# Substitutions in a minibinder against Nonlabens glutamine cyclotransferase

The binder covered a surface of loops and strands on Nonlabens glutamine cyclotransferase, where exposed aromatic and aliphatic side chains lay among charged ones. All structures and binding effects here were model predictions, and experiments might show otherwise.

Target: MKWTFFLFFICMMAQGQKTDKGFDLMADSFYGVDDFAAIYYGKNGAFIKKKGKETQQFYDVLLGDLTEVDLINPLSILLFYKDTQTVVLLDNRLNEKQRISLNQLSPSRFYEHAKLAGERRLWLHDLDQNRLELYDYINNRTLISTAVLKDDISQLLSDYNFCHVVSKNYIETYNSYGSKTATMPFVEGSLLDYDFESLIILKDHQVKVMRMDKEYRFRESEITTRSISEKEVNSLYLKNGKLYIWTGKRVDVYTINLIKN

Starting binder, 86 residues: MAGLTPEERRINEALIREAIALMREVYRLQGLPFDDEAGHRRRLRRLNQEDLEIMVAFAQRLVPYGTEEDAREFRRYFGPDGRPRR

The two are predicted to dock like this:
């Protein structure tokens, strides 16, 4: 009985969150951060990395508009150019390591989303068939294609082990073997991000943090819900227990406790 | 290569060994062959100590998600070349 109250009191004390120092960011797009204090943004068509005093950029006018960025591996940064069906992988100094033309796959498909899925692999959303694919870009081979996804897909949230497919009414979790392991209800109009087993949902100024359980399902019971003060949110990103909220001119930073009880 | 003290070289080689060990485990848990270790070592040797620490930290986050059960499940349905089994 006394130990139960003691544990509850410690949990209540640990629920406190502090807003870390934010930073000004005047950019066209904010793409997030990595675990090592680098920030990533877009300006005048260039993809820009800033860390401390150092700035690097990547720009290739022939690629068209940058449509998706994956920062899960800061040593292999994925840029996806949907209109030219090209994936570019950059090192941590934004030097091009690899360029993958999805137009050269057989049969030819139109891919809407691309994310890192391993040292040699991509998660790909085949829009023509509405399937999630796991693609080995070293051997130029599709390893897995899921069953047809039932709805239009707005977003992929992933790591090397899971791909969470976001649709109008639910989020479906697929493992690296192409099996669907979970389905969660989802309300359209929410902003989302995911960082290794943790999902952030922002709607109506309320932040819900969800963690995957032992069966790889998101559970609300281990969540902190809190209000944020920002009136308009252009994008948000979760990285290593911190929530980064870009308001168009500034990134505000919240510390989120993700430690398991 | 040029400009590393003996201590710095020792630290970098220790980080490379750890990164290789973690990469092997990630590939094993995903049911994938770990080919071309020499190539992986060449790429890792181009990294400074900070970048090697980043690689090790990132790889460590991956290992808890890949399990022997996941690797066994993949191999039930797919051969070592990644094609479906009959």

Each mutant was made from the incumbent, the best design up to that point, and compared with it. All substitutions were in the binder.

## 1. p.Asp35Glu and p.Asp51Met

The binder's loop residue Asp35 grazed target Arg120. Asp51, in helix 3, touched target Leu75, hydrogen-bonded to Asn92 and formed a salt bridge with Arg93. Next to the incumbent, this mutant was predicted to bind worse. It had no reliable pose. Losing Asp51's polar contacts may have hurt, but neither substitution was tested alone.

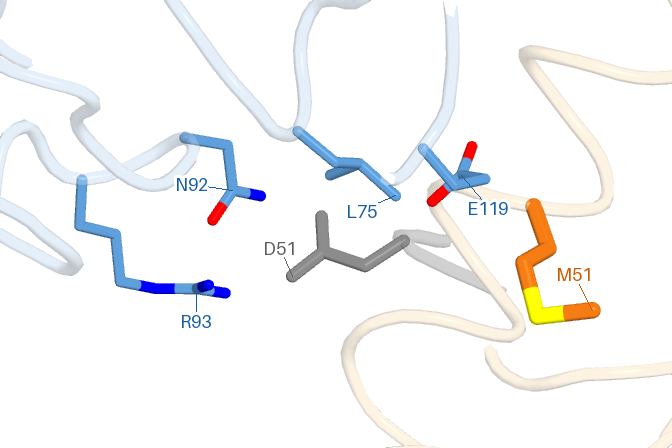
Substitution p.Asp51Met near target Leu75, Asn92 and Arg93, with the old side chain gray, the new one orange and target residues blue. Only one of the repeated predictions is pictured each time, with dashes for its possible hydrogen bonds; a bond that most other predictions lack is treated as absent in the text.

## 2. p.Leu62Phe

Leu62, in helix 3, rested against target Tyr160 and Phe196. Predicted affinity was compromised. The mutant found no convincing placement, perhaps because a rigid ring was too bulky beside those two aromatics.

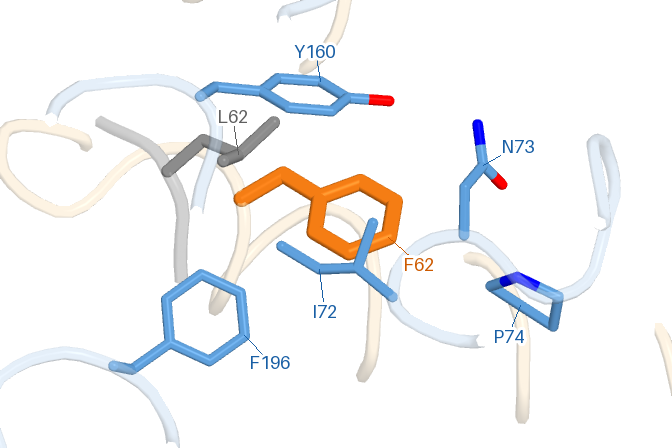
Substitution p.Leu62Phe with target Tyr160 and Phe196.

## 3. p.Arg61Val

Arg61, in helix 3, formed salt bridges with target Asp35 and Asp195 and lay against Phe196. The modelled complex bound less tightly than the incumbent's. Its geometry was uncertain, but valine presumably lacked the reach and charge this acidic patch called for.

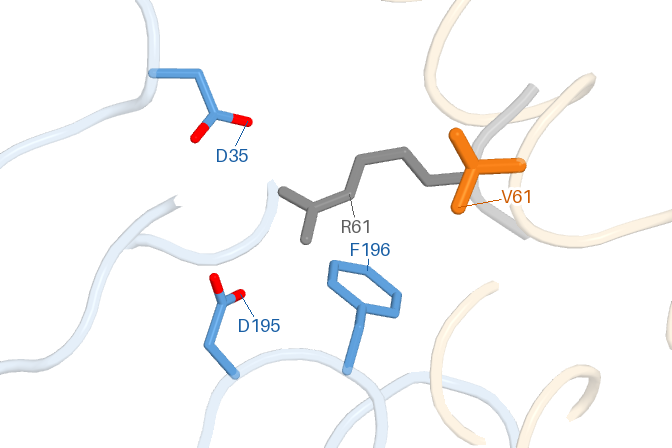
Substitution p.Arg61Val with target Asp35, Asp195 and Phe196.

## 4. p.Met55Tyr

Met55, in helix 3, touched target Leu75. Compared with the incumbent, the mutant was predicted to bind far better, and it took over. Tyr55 met both Leu75 and Phe36, suggesting that its ring covered this hydrophobic patch more fully.

The pose also shifted. Binder Met23, Gln30 and Leu32 gained packing against target Glu119, Arg121 and Arg120, respectively. Binder Glu50 lost its salt bridge to target Lys51, and binder Asp51 let go of Asn92 and Arg93.

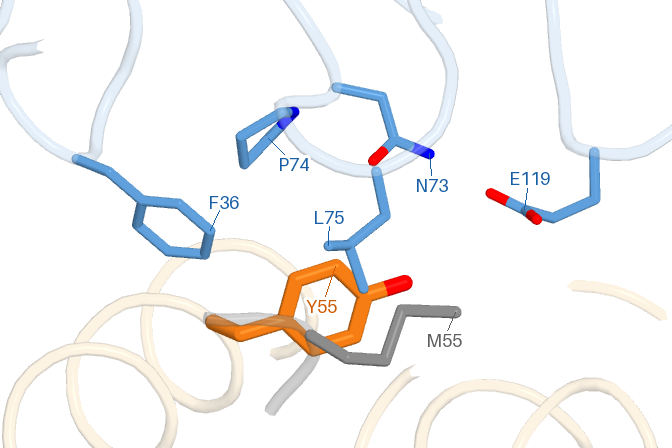
Substitution p.Met55Tyr with target Phe36, Pro74 and Leu75.

## 5. p.Tyr55Phe

Tyr55 now lay on target Phe36 and Leu75. Computed affinity fell sharply. No dependable pose emerged. The hydroxyl apparently mattered to the ring's fit, although no hydrogen bond had been seen that would explain why.

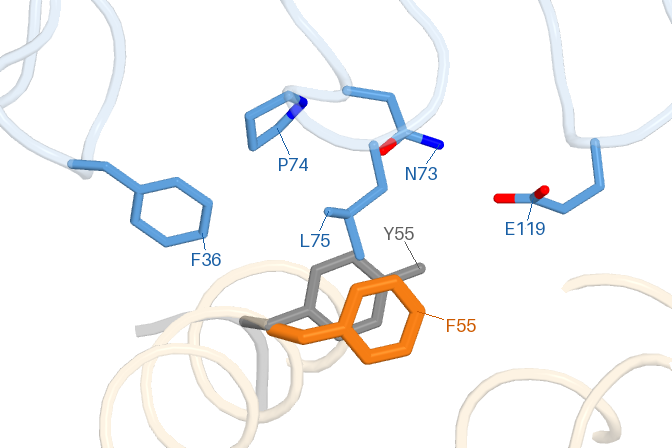
Substitution p.Tyr55Phe with target Phe36 and Leu75.

## 6. p.Arg43Met and p.Pro84Ala

Arg43, in helix 2, sat near the like charge of target Lys97, while loop residue Pro84 had no lasting target contact. The mutant's complex was predicted to be less tight than the incumbent's. Met43 touched target Leu75 and Asp91, binder Arg46 gained a salt bridge to Asp91, and Ala84 stayed clear. These contacts did not explain the decline, and the cost of losing proline could not be assessed separately.

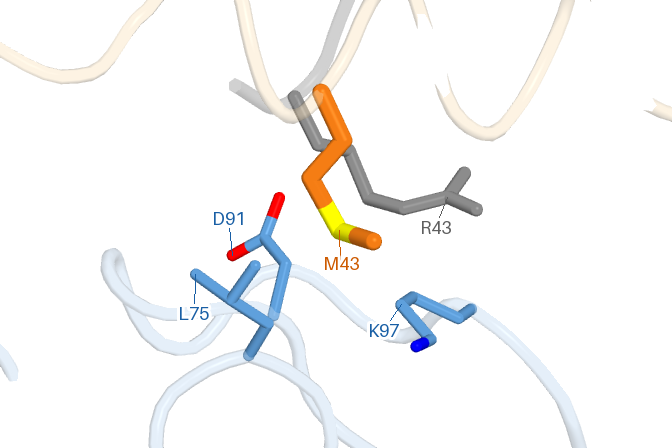
Substitution p.Arg43Met with target Leu75, Asp91 and Lys97.

## 7. p.Asp51Tyr

In the incumbent's pose, binder Asp51 touched target Phe36 and paired with target Lys51. Beside the incumbent, this mutant was expected to bind far worse. It could not be placed with confidence. As with methionine earlier, a larger neutral side chain had replaced the acid, so lost charge pairing or crowding was a plausible cause.

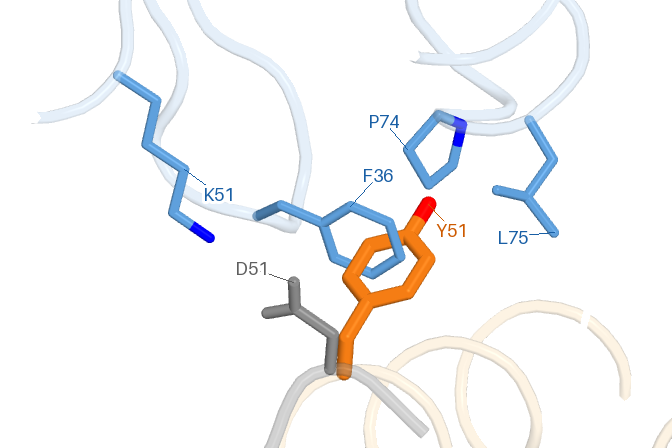
Substitution p.Asp51Tyr with target Phe36, Lys51 and Leu75.

## 8. p.Tyr65Asn

Loop residue Tyr65 hydrogen-bonded through its backbone to target Tyr216. Predicted affinity was severely compromised. No trustworthy pose remained. Asparagine could have made the same backbone bond, so the ring may have been supporting the loop's shape.

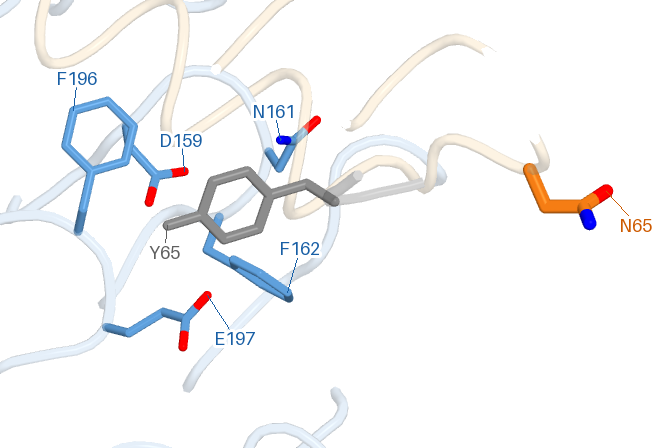
Substitution p.Tyr65Asn with target Asn161, Phe162, Phe196 and Glu197.

## 9. p.Tyr55Phe and p.Phe78Tyr

Tyr55 contacted target Phe36 and Leu75, whereas loop residue Phe78 had no persistent partner. The computed complex bound much less tightly than the incumbent's. Its pose was unresolved. Since p.Tyr55Phe alone had done similar damage, this revealed little about Tyr78 beyond its failure to compensate.

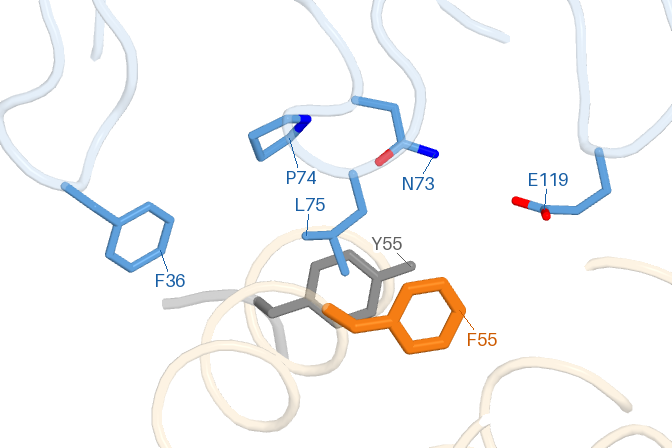
Substitution p.Tyr55Phe with target Phe36, Pro74 and Leu75.

## 10. p.Arg46Glu

Arg46, in helix 2, made no stable contact with the target. Relative to the incumbent, the mutant was predicted to bind much worse. It lacked a credible pose, and no direct contact accounted for the loss. The charge reversal may have disturbed the binder's own electrostatics.

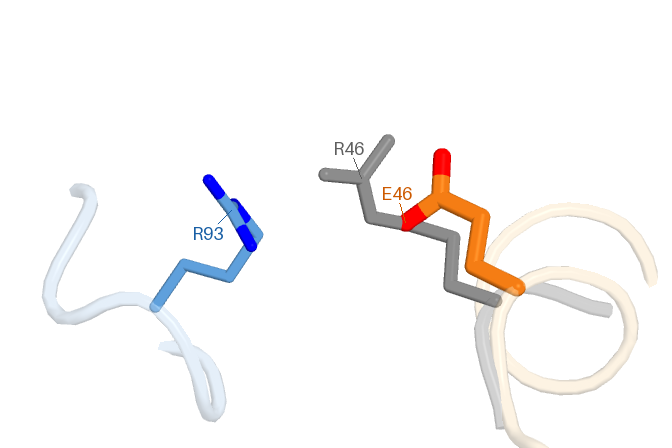
Substitution p.Arg46Glu with target Arg93.

## 11. p.Arg43Glu and p.Glu68Arg

Arg43 still sat near target Lys97, and Glu68, in helix 4, had no regular target contact. Predicted affinity improved, and this mutant became the incumbent. Glu43 formed a salt bridge with target Arg120, while Arg68 remained unengaged.

The pose moved, with binder Tyr27 leaving target Glu119 and Arg120 for Arg121. Binder Gln30 traded packing on Arg121 for hydrogen bonds to that residue and the backbone of target Tyr160. Turning repulsion into attraction at position 43 would fit the gain, which neutral methionine had not delivered, but neither substitution was isolated.

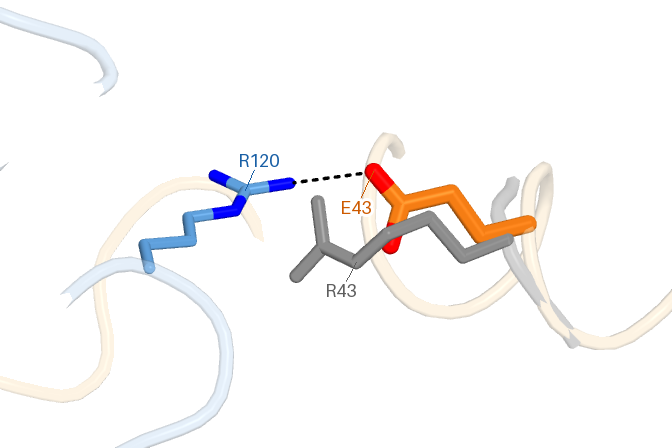
Substitution p.Arg43Glu with target Arg120.

## 12. p.Phe58Leu and p.Arg61Ala

Phe58, in helix 3, nestled among target Ile72, Asn73, Pro74, Tyr160 and Phe196. Arg61 bridged target Asp35 and Asp195 and touched Phe196. The modelled complex was far weaker than the incumbent's. No firm pose was found. Shrinking both side chains probably cost packing and charge pairing, though their shares could not be separated.

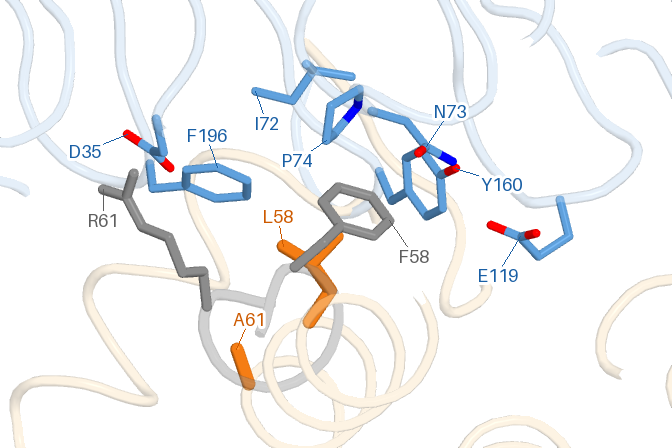
Substitutions p.Phe58Leu and p.Arg61Ala with target Asp35, Ile72, Tyr160 and Phe196.

## 13. p.Tyr77Phe and p.Asp81Asn

Tyr77, in helix 4, had no consistent target contact, and loop residue Asp81 only brushed target Tyr177. The mutant was predicted to bind about as well as the incumbent, which was retained. Phe77 touched target Glu215, and Asn81 held no contact. Both positions seemed peripheral enough to tolerate these conservative changes.

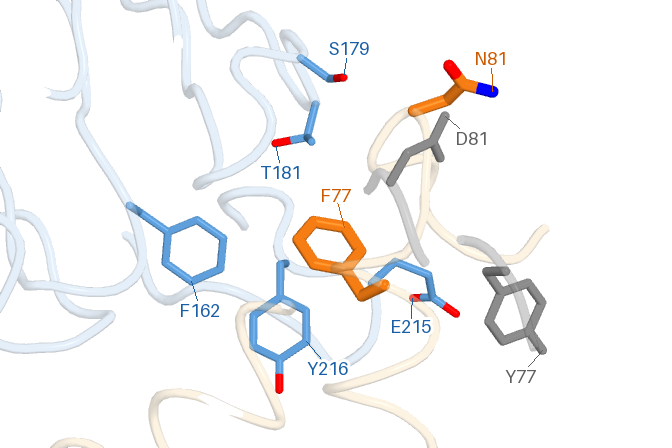
Substitutions p.Tyr77Phe and p.Asp81Asn with target Phe162, Glu215 and Tyr216.

## 14. p.Ile54Ala

Ile54, in helix 3, pressed against target Phe36, Pro74 and Leu75. Computed affinity improved, making this mutant the incumbent. Ala54 touched only Phe36, and the pose shifted again. Binder Tyr27 returned from target Arg121 to Glu119, Gln30 exchanged its two hydrogen bonds for packing on Arg121, and Leu32 met target Arg120. The smaller, helix-favoring side chain may have let the binder settle more comfortably.

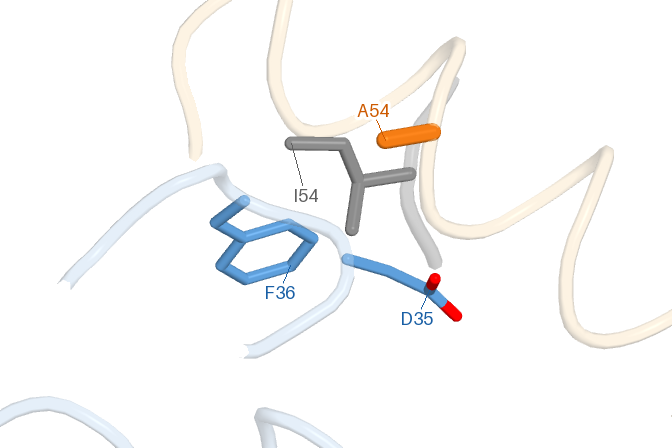
Substitution p.Ile54Ala with target Asp35 and Phe36.

## 15. p.Pro64Gly

Loop residue Pro64 leaned on target Asn161. The modelled complex bound about as tightly as the incumbent's, so the substitution was not kept. Gly64 lost that contact, and binder Leu62 lost its backbone hydrogen bond to Asn161. New salt bridges, from binder Asp35 to target Arg120 and binder Arg68 to target Glu197, may have offset the losses.

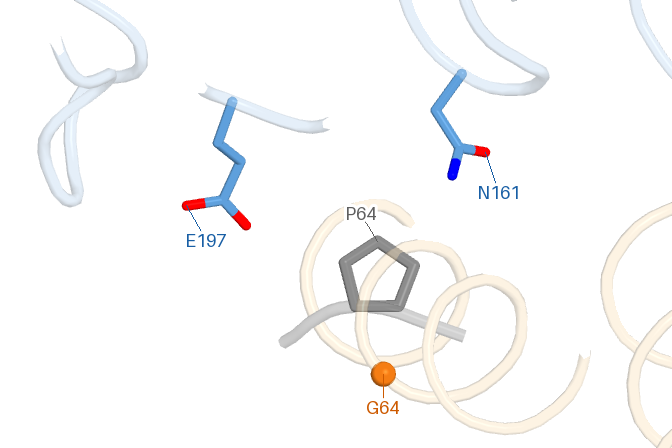
Substitution p.Pro64Gly with target Asn161 and Glu197.

## The best design

The final incumbent carried p.Arg43Glu, p.Ile54Ala, p.Met55Tyr and p.Glu68Arg. It was predicted to bind far better than the start, with a confidently modelled interface.

Final binder: MAGLTPEERRINEALIREAIALMREVYRLQGLPFDDEAGHRRELRRLNQEDLEAYVAFAQRLVPYGTREDAREFRRYFGPDGRPRR

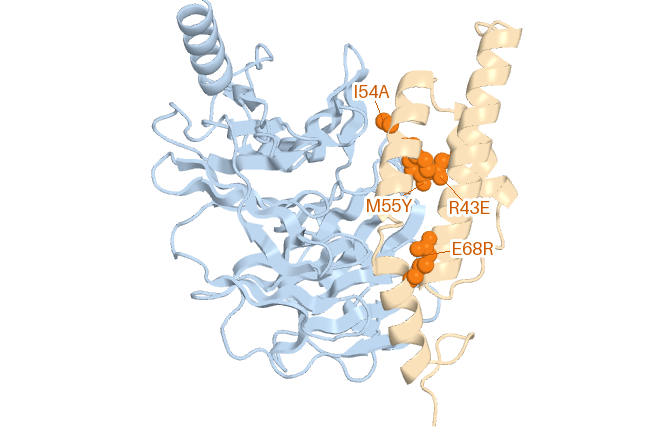
The final complex, with the target pale blue, the binder pale orange and side chains that differ from the start as orange spheres.

## What the predictions favored

Helix 3 carried the core of the interface. Over target Phe36 and Leu75, the predictions favored tyrosine at binder position 55, with a small alanine at 54. Target Ile72, Asn73, Tyr160 and Phe196 accommodated binder Phe58 and Leu62, although Phe58 was never varied alone.

The favored charges complemented the target's: a long, basic Arg61 toward target Asp195, and a short, acidic Asp51 toward target Lys51. Glu43, adopted together with Arg68, finally paired with target Lys97. At the flanks, helix 1 and Leu32 covered target Glu119 to Arg121, while helix 4 held target Tyr177 through packing and backbone hydrogen bonds.

The changes to avoid, by these predictions, were phenylalanine at 55 or 62, bulky neutral residues at 51, short uncharged ones at 61, asparagine at 65 and glutamate at 46. Extra contacts alone were a poor guide to predicted affinity.